# Side chains at the interface of a minibinder and acetolactate synthase

We start with a helical minibinder of 67 residues, modelled against acetolactate synthase from Opitutae. The target chain shown may be just one domain of the enzyme.

The starting design: SKYFKQFKLVSLFLLLQFGKDDKKAVKLFEEIDKEPTEKNVRKFLKYIEKYTGINYDAVIDYYLANN

The target: MSSEILRSPGDDAIRQFSIFADNKVGRLNDIIVLLAQHDIHILSLCTVDTTDSAIIRLIPDYWENVKALFDEHGYAYSMNEVMVVEFATEQDIRTVTCALTQTEINIHYTYPMLMRPAGKCGLVLHLEDNEMAADILTRSSIRVLTQSDLAR

Folding the sequences together gives this model.
């Protein structure tokens, strides 16, 4: 049992799963049911449709448990780190947009994460350089979330 | 619903980042700004998919089913 890997400097990084699906609707439903059966919440998800298939992206509250379940059930998946920024106002959004544009940090993709309890919103960002983006956004008083912030 | 107010903020980000020069994207966002309903949010997000490459219906469906 190797819990130390989970506590490295990247341990608090938010992990996204990308699951290959040759039947998007069926695969997504199976995943939702599987995770619900194990009391794992999906904090956000999105899909990317291709001609013949789809990629399902999801962010769970407890990524180690999800990894174990997907390995057990033979899912074809990968994991990557994503950034989640929290905001509540239109000004916060303009601040984030301005900061990323001025520094020319590429956004590979983005999708929403609705925060609970309600009142604030998260934005999932897959970026070219997460460390640089986090530094710039934090200097602009934008809150960058960690896995611990989401797992509550 | 309170989630659609949060989707308004996300939609603003997507507009400013990807669609600010697209007059139709601007007009669809203005409908959300006026009234952040499921219908208006889905229309904008479906339209903006051409710039972002992401199907946002799944995230909306999931949040609605799990409220």
């Amino acid at each position: 049992m190797s819990s130390e890997i989970l506590r490295s400097p990247g341990d608090d990084a938010i992990r996204q799963f990308s699951i290959f699906a040759d039947n998007k609707v069926g695969r997504l439903n199976d995943i939702i049911v599987l995770l619900a059966q194990h009391d794992i919440h999906i904090l956000s998800l999105c899909t990317v449709d291709t001609t013949d298939s789809a990629i399902i992206r999801l962010i769970p509250d407890y990524w180690e448990n999800v990894k174990a379940l997907f390995d057990e059930h033979g899912y074809a998946y990968s994991m990557n780190e994503v950034m989640v920024v929290e905001f509540a106002t239109e000004q916060d959004i303009r601040t984030v947009t301005c900061a990323l544009t001025q520094t020319e940090i590429n956004i590979h993709y983005t999708y929403p994460m609705l925060m609970r309890p309600a009142g604030k919103c998260g934005l999932v960002l897959h970026l070219e350089d997460n460390e640089m983006a986090a530094d710039i956004l934090t200097r602009s008083s934008i809150r960058v979330l960690t896995q611990s912030d989401l797992a509550r | 619903s309170k989630y659609f107010k949060q989707f308004k903020l996300v939609s603003l980000f997507l507009l400013l980042q990807f669609g600010k020069d697209d007059k139709k994207a601007v007009k669809l966002f203005e409908e959300i700004d006026k009234e952040p309903t499921e219908k208006n949010v889905r229309k904008f997000l479906k339209y903006i998919e051409k710039y972002t490459g992401i199907n946002y219906d799944a995230v909306i469906d999931y949040y609605l089913a799990n409220n």

The binder's first helix lies across a largely nonpolar surface that includes target Ile93, Pro112 and Leu114. A binder loop runs beside the target strand bearing Cys46 and Thr47, and the fourth helix reaches target Ile32, Ile42 and Leu45.

Every structure and binding effect here is inferred by computation, and none has been measured. We compare each variant with the best design so far and keep its substitutions only if it ranks better.

## Tyr62 to Trp

Binder Tyr62, on the fourth helix, rests against target Ile32, Ile42 and Leu45. With Trp there, the design is expected to be a far weaker binder. It has no reliable predicted placement, so we can only suspect that the double ring is too bulky.

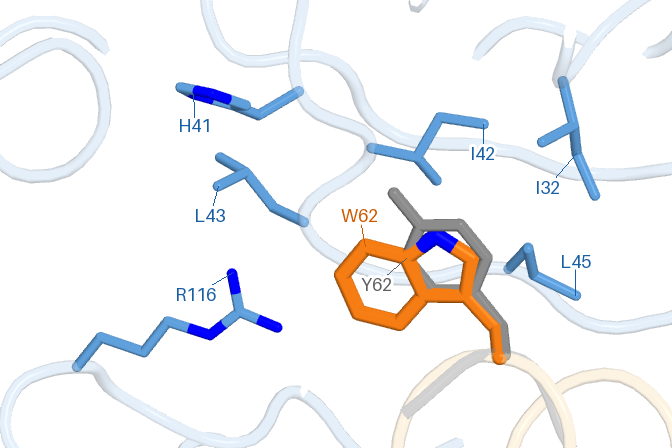
Tyr62 to Trp, overlaid on the earlier pose near target Ile32, Ile42 and Leu45, with the old side chain gray, the new one orange and target residues blue. These views use one predicted model apiece and draw its polar contacts as dashes; only those that persist from model to model count as bonds in the text.

## Tyr62 to Arg

Now the same Tyr, in that nonpolar patch, becomes Arg. This variant ranks far worse, and its binding mode is also uncertain. A charge would plausibly be costly among those hydrocarbon side chains.

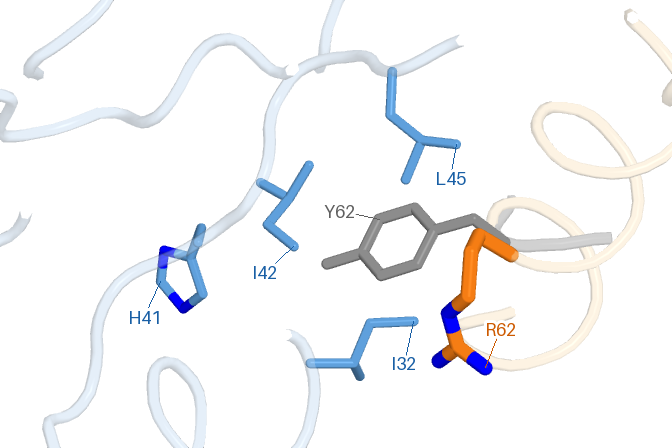
Tyr62 to Arg, overlaid on the earlier pose near target Ile32, Ile42 and Leu45.

## Asn55 to Thr

In the binder's loop, Asn55 pairs its backbone with that of target Thr47 and hydrogen bonds to target Asp49. Substituting Thr is computed to be highly unfavorable. No dependable complex emerges, but branching so near the main chain might disturb the backbone pairing.

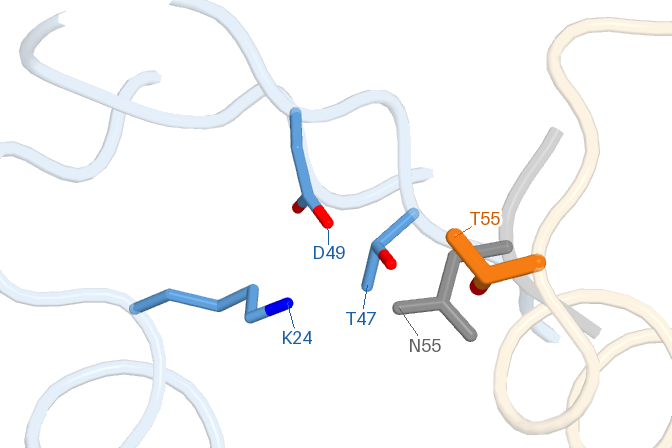
Asn55 to Thr, overlaid on the earlier pose beside target Lys24, Thr47 and Asp49.

## Tyr3 to Ala

Early in the first helix, Tyr3 leans on target Leu114. Trimming it to Ala leaves the ranking about the same. Ala3 makes no lasting contact, and binder Leu16 leaves target Arg94, so both interactions seem dispensable.

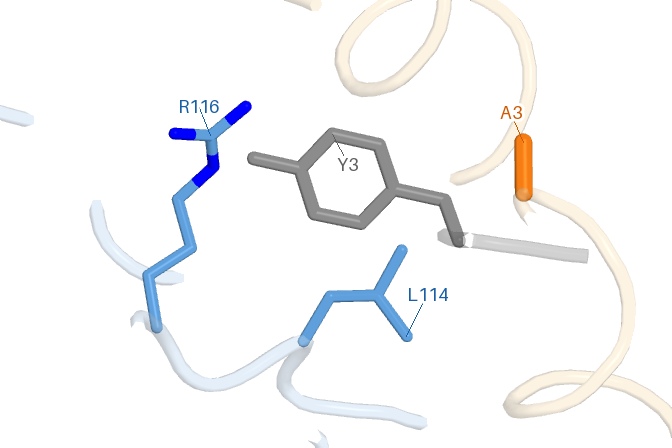
Tyr3 to Ala beside target Leu114 and Arg116.

## Phe7 to Met

One turn along, binder Phe7 covers target Pro112 and Leu114. With Met, the design is expected to be a stronger binder, and we keep it. Met7 touches only Pro112 of that pair, so perhaps a flexible chain settles more easily than a rigid ring.

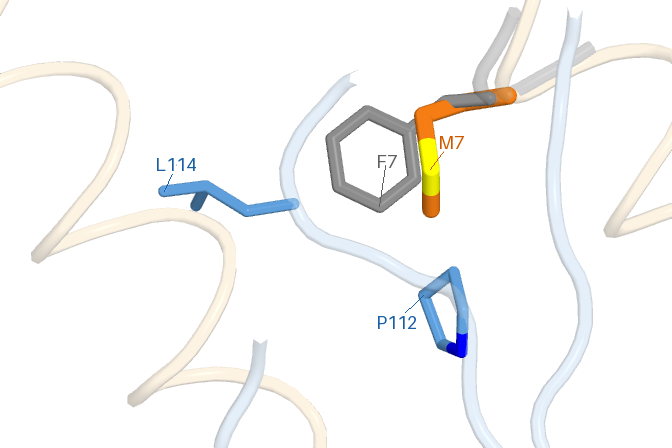
Phe7 to Met beside target Pro112 and Leu114.

## Gln17 to Met

Farther down that helix, Gln17 meets target Ile107. Changing it to Met is computed to be favorable, and Met17 joins Met7 in the best design so far. It touches target Thr97 as well as Ile107, and probably suits this surface better than a polar amide. Binder Leu16 also reaches Thr97, while binder Gln6 gains a hydrogen bond to the backbone of target Lys120.

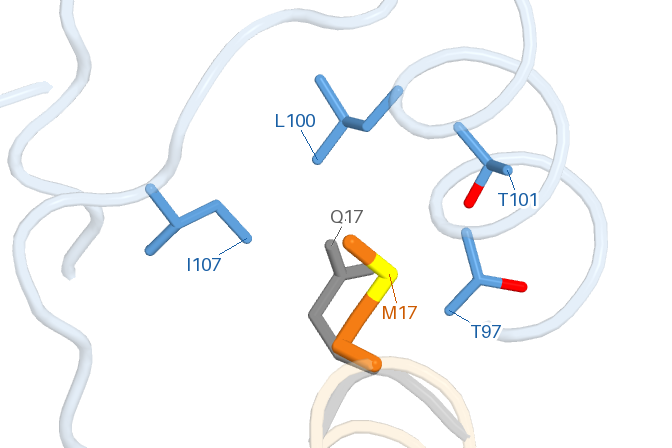
Gln17 to Met among target Thr97, Leu100, Thr101 and Ile107.

## Tyr3 to Glu

Back at binder Tyr3, still against target Leu114, we try Glu. Predicted binding hardly changes. Glu3 only grazes target Leu114 and Met115, again suggesting that this position contributes little.

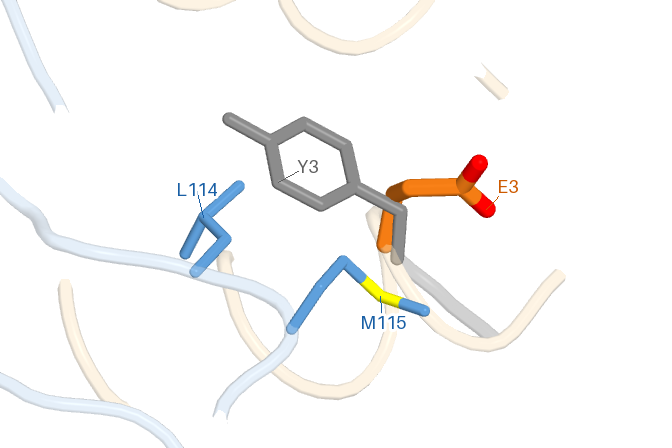
Tyr3 to Glu beside target Leu114 and Met115.

## Tyr62 to Phe

Binder Tyr62 now touches target Leu114 along with Ile32, Ile42 and Leu45, and Phe removes just its hydroxyl. The variant ranks about level. Those contacts all survive, so the ring appears to do the work.

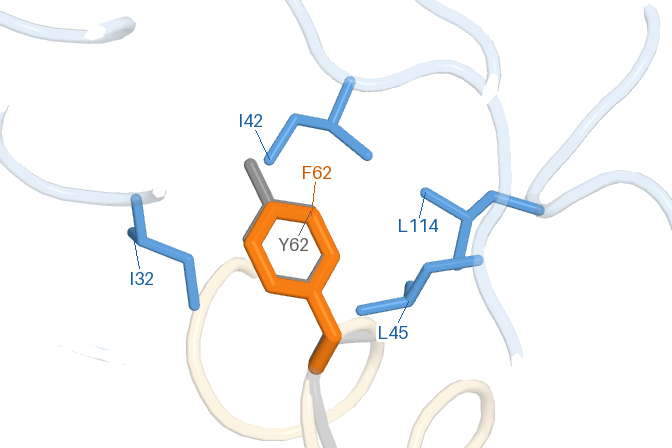
Tyr62 to Phe among target Ile32, Ile42, Leu45 and Leu114.

## Met17 to Leu and Val59 to Ile

Here binder Met17, on target Thr97 and Ile107, becomes Leu, while fourth-helix Val59, on target Leu45, Pro112 and Leu114, becomes Ile. Together they are computed to be roughly neutral. Leu17 loses target Thr97 and Ile59 adds target Ser44. The effects may cancel, or both may be small.

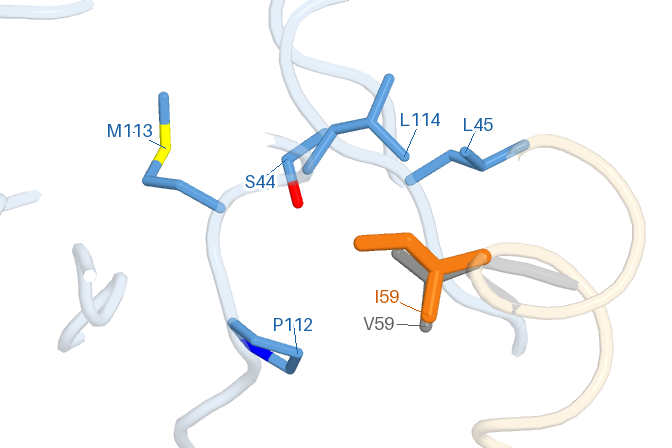
Val59 to Ile near target Ser44, Leu45, Pro112 and Leu114.

## Phe13 to Leu

Binder Phe13 projects from the first helix between a target helix, at Ile93, Val96 and Thr97, and target Ile107, Thr110, Leu123 and Leu125. The Leu variant is expected to be a much weaker binder. Of those partners it retains only Ile93, Thr97 and Leu123, probably leaving the pocket underfilled.

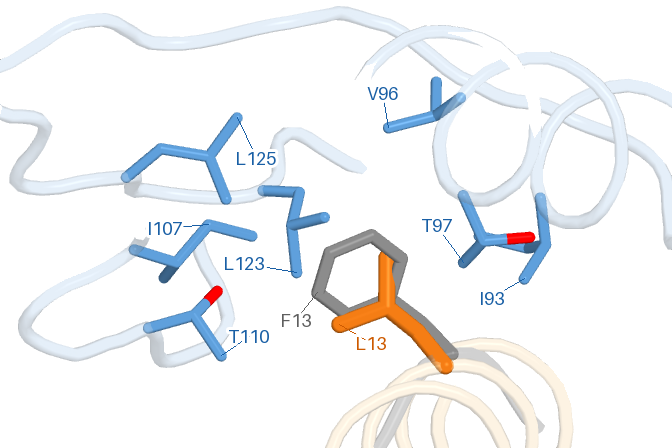
Phe13 to Leu among target Ile93, Val96, Thr97, Ile107, Thr110, Leu123 and Leu125.

## Val10 to Lys and Tyr62 to Ile

First-helix Val10, against target Pro112 and Leu123, becomes Lys, and binder Tyr62, in the patch around target Ile42, becomes Ile. The pair ranks far worse, with no trustworthy pose. A buried charge, a missing ring or both could be responsible.

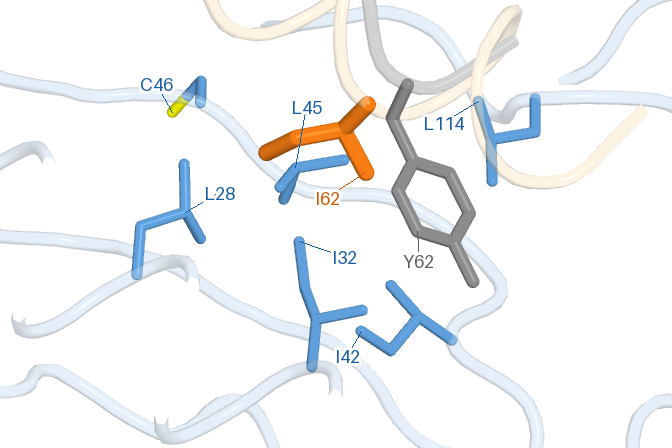
Tyr62 to Ile, overlaid on the earlier pose near target Ile32, Ile42 and Leu45.

## Ile54 to Tyr

In the binder's loop, Ile54 sits on target Cys46 and Tyr109. Tyr at this position is computed to be unfavorable, although it keeps those partners, adds target Val48 and hydrogen bonds to target Arg57. Meanwhile binder Asn55 loses its bond to target Asp49, and binder Ala58 and Val59 leave target Leu45. The larger ring may win its contacts at its neighbors' expense.

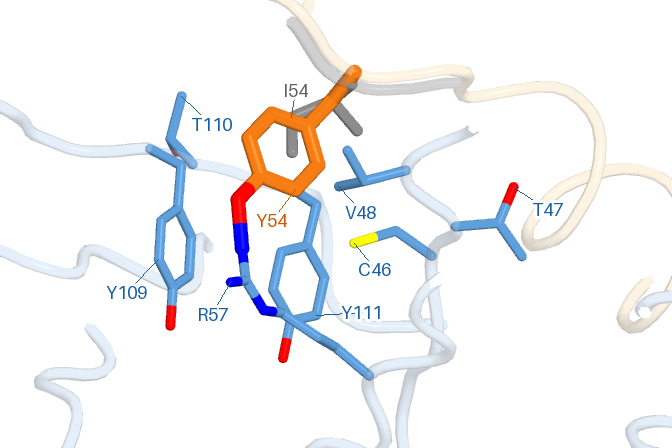
Ile54 to Tyr near target Cys46, Val48, Arg57 and Tyr109.

## Leu12 to Gly and Tyr62 to Phe

First-helix Leu12, on target Glu90 and Ile93, becomes Gly, while binder Tyr62, in its nonpolar patch, becomes Phe. We get a variant that ranks worse. Gly12 scarcely reaches target Ile93, and Phe62 holds only target Ile42 and Leu45. Since Phe62 alone is neutral, Gly is the likelier cause, through lost packing or a less stable helix.

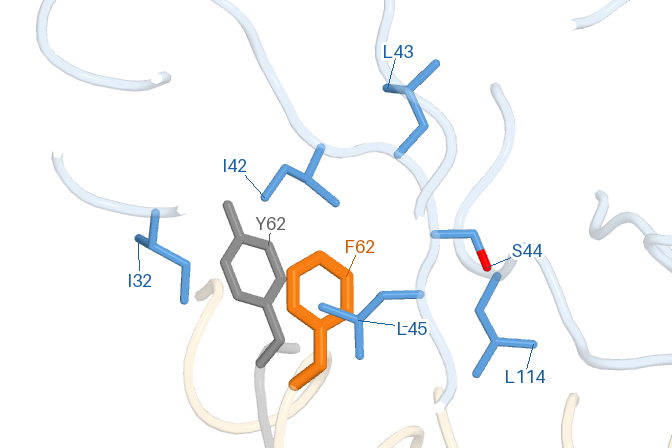
Tyr62 to Phe near target Ile32, Ile42, Leu45 and Leu114.

## Lys8 to Arg and Val59 to Ser

First-helix Lys8, which has no stable target partner, becomes Arg, and binder Val59, on target Leu45, Pro112 and Leu114, becomes Ser. The result is expected to be a stronger binder, so both carry forward.

Arg8 forms a salt bridge with target Glu90, whereas Ser59 only brushes the surface. Binder Gln6 moves its hydrogen bond to the backbone of target Met115, and binder Asn55 loses its bond to target Asp49. The salt bridge is an appealing explanation, but neither substitution is tested alone.

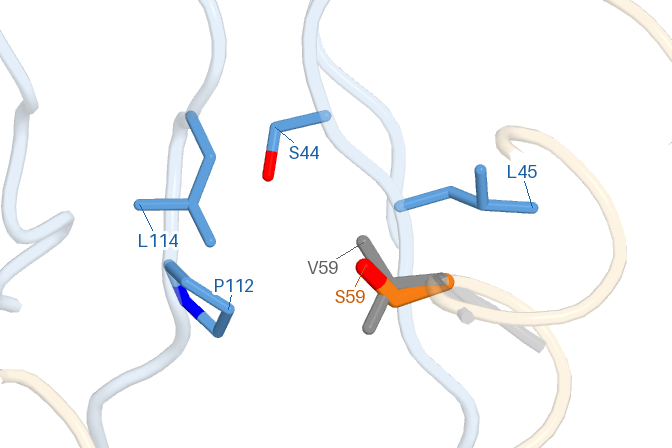
Val59 to Ser near target Ser44, Leu45, Pro112 and Leu114.

## Tyr3 to Asn and Tyr62 to Val

Binder Tyr3, now on target Leu114 and Met115, becomes Asn, and binder Tyr62, on target Ile32, Ile42 and Leu45, becomes Val. This combination is computed to be unfavorable. Asn3 has no persistent partner, and Val62 reaches only target Leu45. Given the earlier tolerance at position 3, the short Val is the more plausible cause, though it is not isolated.

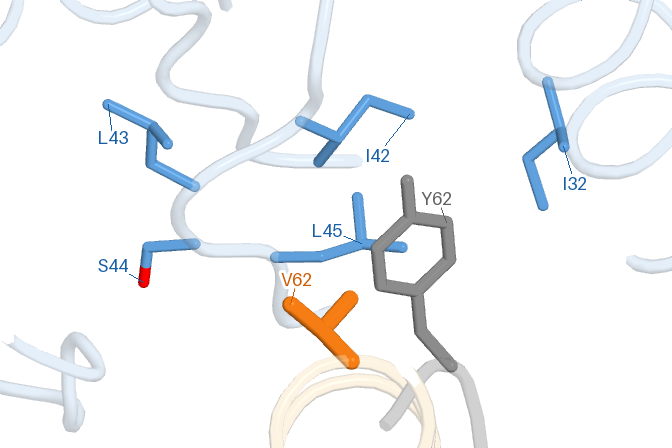
Tyr62 to Val near target Ile32, Ile42 and Leu45.

## Ala58 to Leu and Tyr62 to Val

On the fourth helix, Ala58 and Tyr62 share target Leu45, and they become Leu and Val respectively. This variant ranks far worse. Leu58 adds target Leu28 and Thr47, but Val62 again misses target Ile32 and Ile42, and binder Gln6 and Met7 leave target Leu114. Extra bulk at position 58 may compound the loss of the ring.

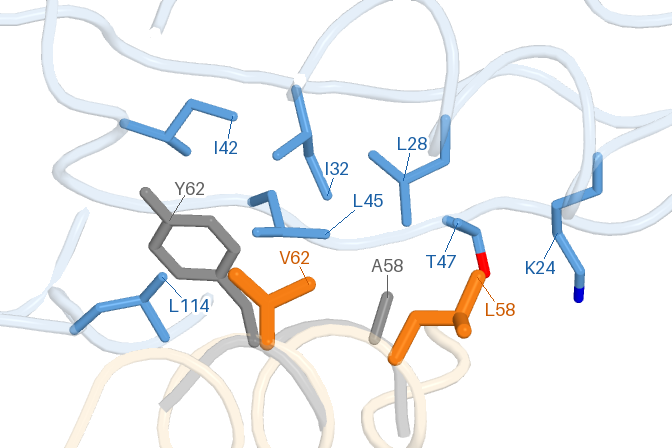
Ala58 to Leu and Tyr62 to Val near target Leu28, Ile32, Ile42, Leu45 and Thr47.

## Tyr62 to Phe, alongside Arg8 and Ser59

With Arg8 and Ser59 in the binder, Phe again replaces Tyr62 against target Ile32, Ile42 and Leu45. Expected binding is about the same. The ring keeps those partners, which supports the idea that the hydroxyl is optional.

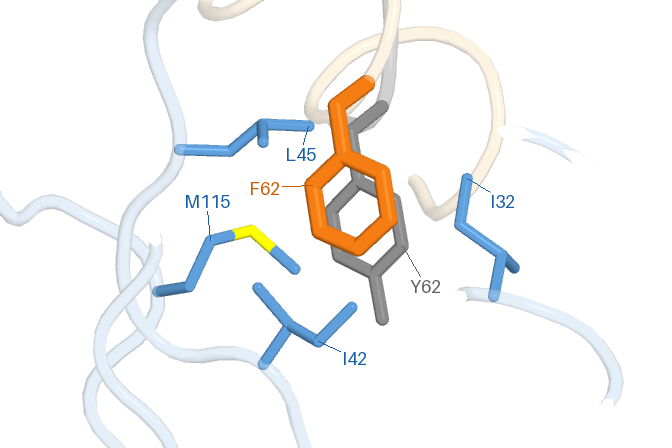
Tyr62 to Phe near target Ile32, Ile42, Leu45 and Met115.

## Leu12 to Lys

Binder Leu12 lies against target Glu90 and Ile93, and this time it becomes Lys. The design is expected to be a weaker binder. Lys12 makes a salt bridge with target Glu90, but gives up Ile93 and approaches the positive target Arg94. Lost packing and repulsion probably outweigh the new charge pair.

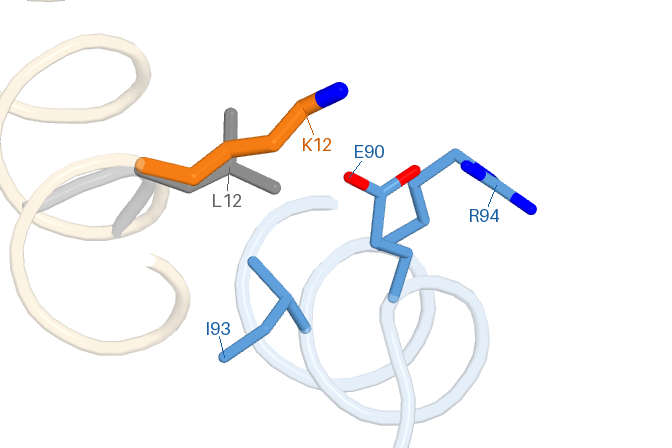
Leu12 to Lys beside target Glu90, Ile93 and Arg94.

## Leu9 to Val and Phe13 to Leu

First-helix Leu9, on target Phe87, Thr89 and Glu90, becomes Val, and binder Phe13, in its pocket between target Ile93 and Leu125, becomes Leu. The pair is computed to be strongly unfavorable. Val9 touches target Phe87 and Ile93, while Leu13 keeps only target Ile93, Thr110 and Leu123. Leu13 alone already ranks far worse, so we cannot tell what Val9 contributes.

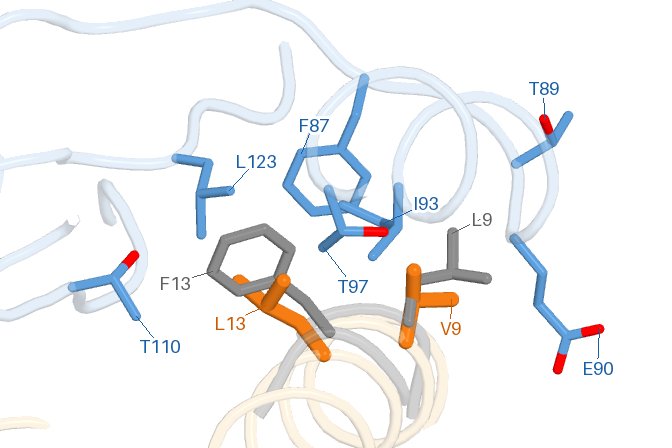
Leu9 to Val and Phe13 to Leu near target Phe87, Glu90, Ile93, Thr110 and Leu123.

## What this target wants

The best design overall carries Phe7 to Met, Lys8 to Arg, Gln17 to Met and Val59 to Ser. It ranks far better than the start, and its interface is predicted with confidence.

Its sequence: SKYFKQMRLVSLFLLLMFGKDDKKAVKLFEEIDKEPTEKNVRKFLKYIEKYTGINYDASIDYYLANN

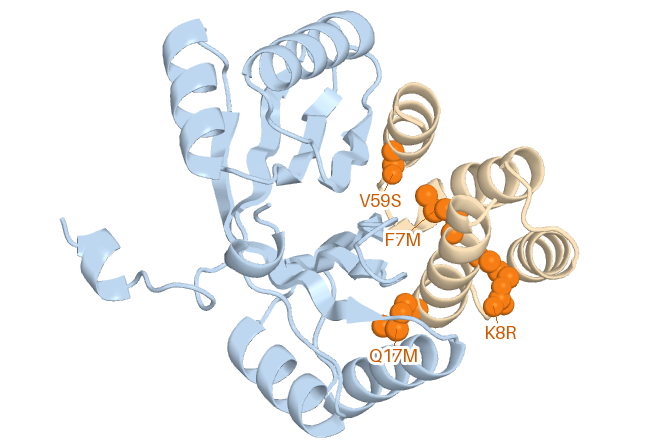
The final complex, with the target pale blue, the binder pale orange and the side chains that differ from the start as orange spheres.

The predictions favor a binder anchored by aromatic rings: Phe13 in the pocket lined by target Ile93, Leu123 and Leu125, and Tyr or Phe at position 62 against target Ile32, Ile42 and Leu45. Around these they favor flexible, nonpolar Met at binder positions 7 and 17, Leu at 12, and a loop with Ile54 and Asn55 along the target strand. Binder Arg8, facing target Glu90, is favored together with Ser59, while position 3 tolerates quite different side chains.

They disfavor shrinking Phe13 to Leu, putting Trp or Arg at 62, and introducing Lys12, Tyr54 or Thr55. Gly12, Lys10, Leu58 and Val or Ile at 62 are also suspect, though seen only in pairs. Across these models, an added contact offers little when the surrounding nonpolar packing is lost.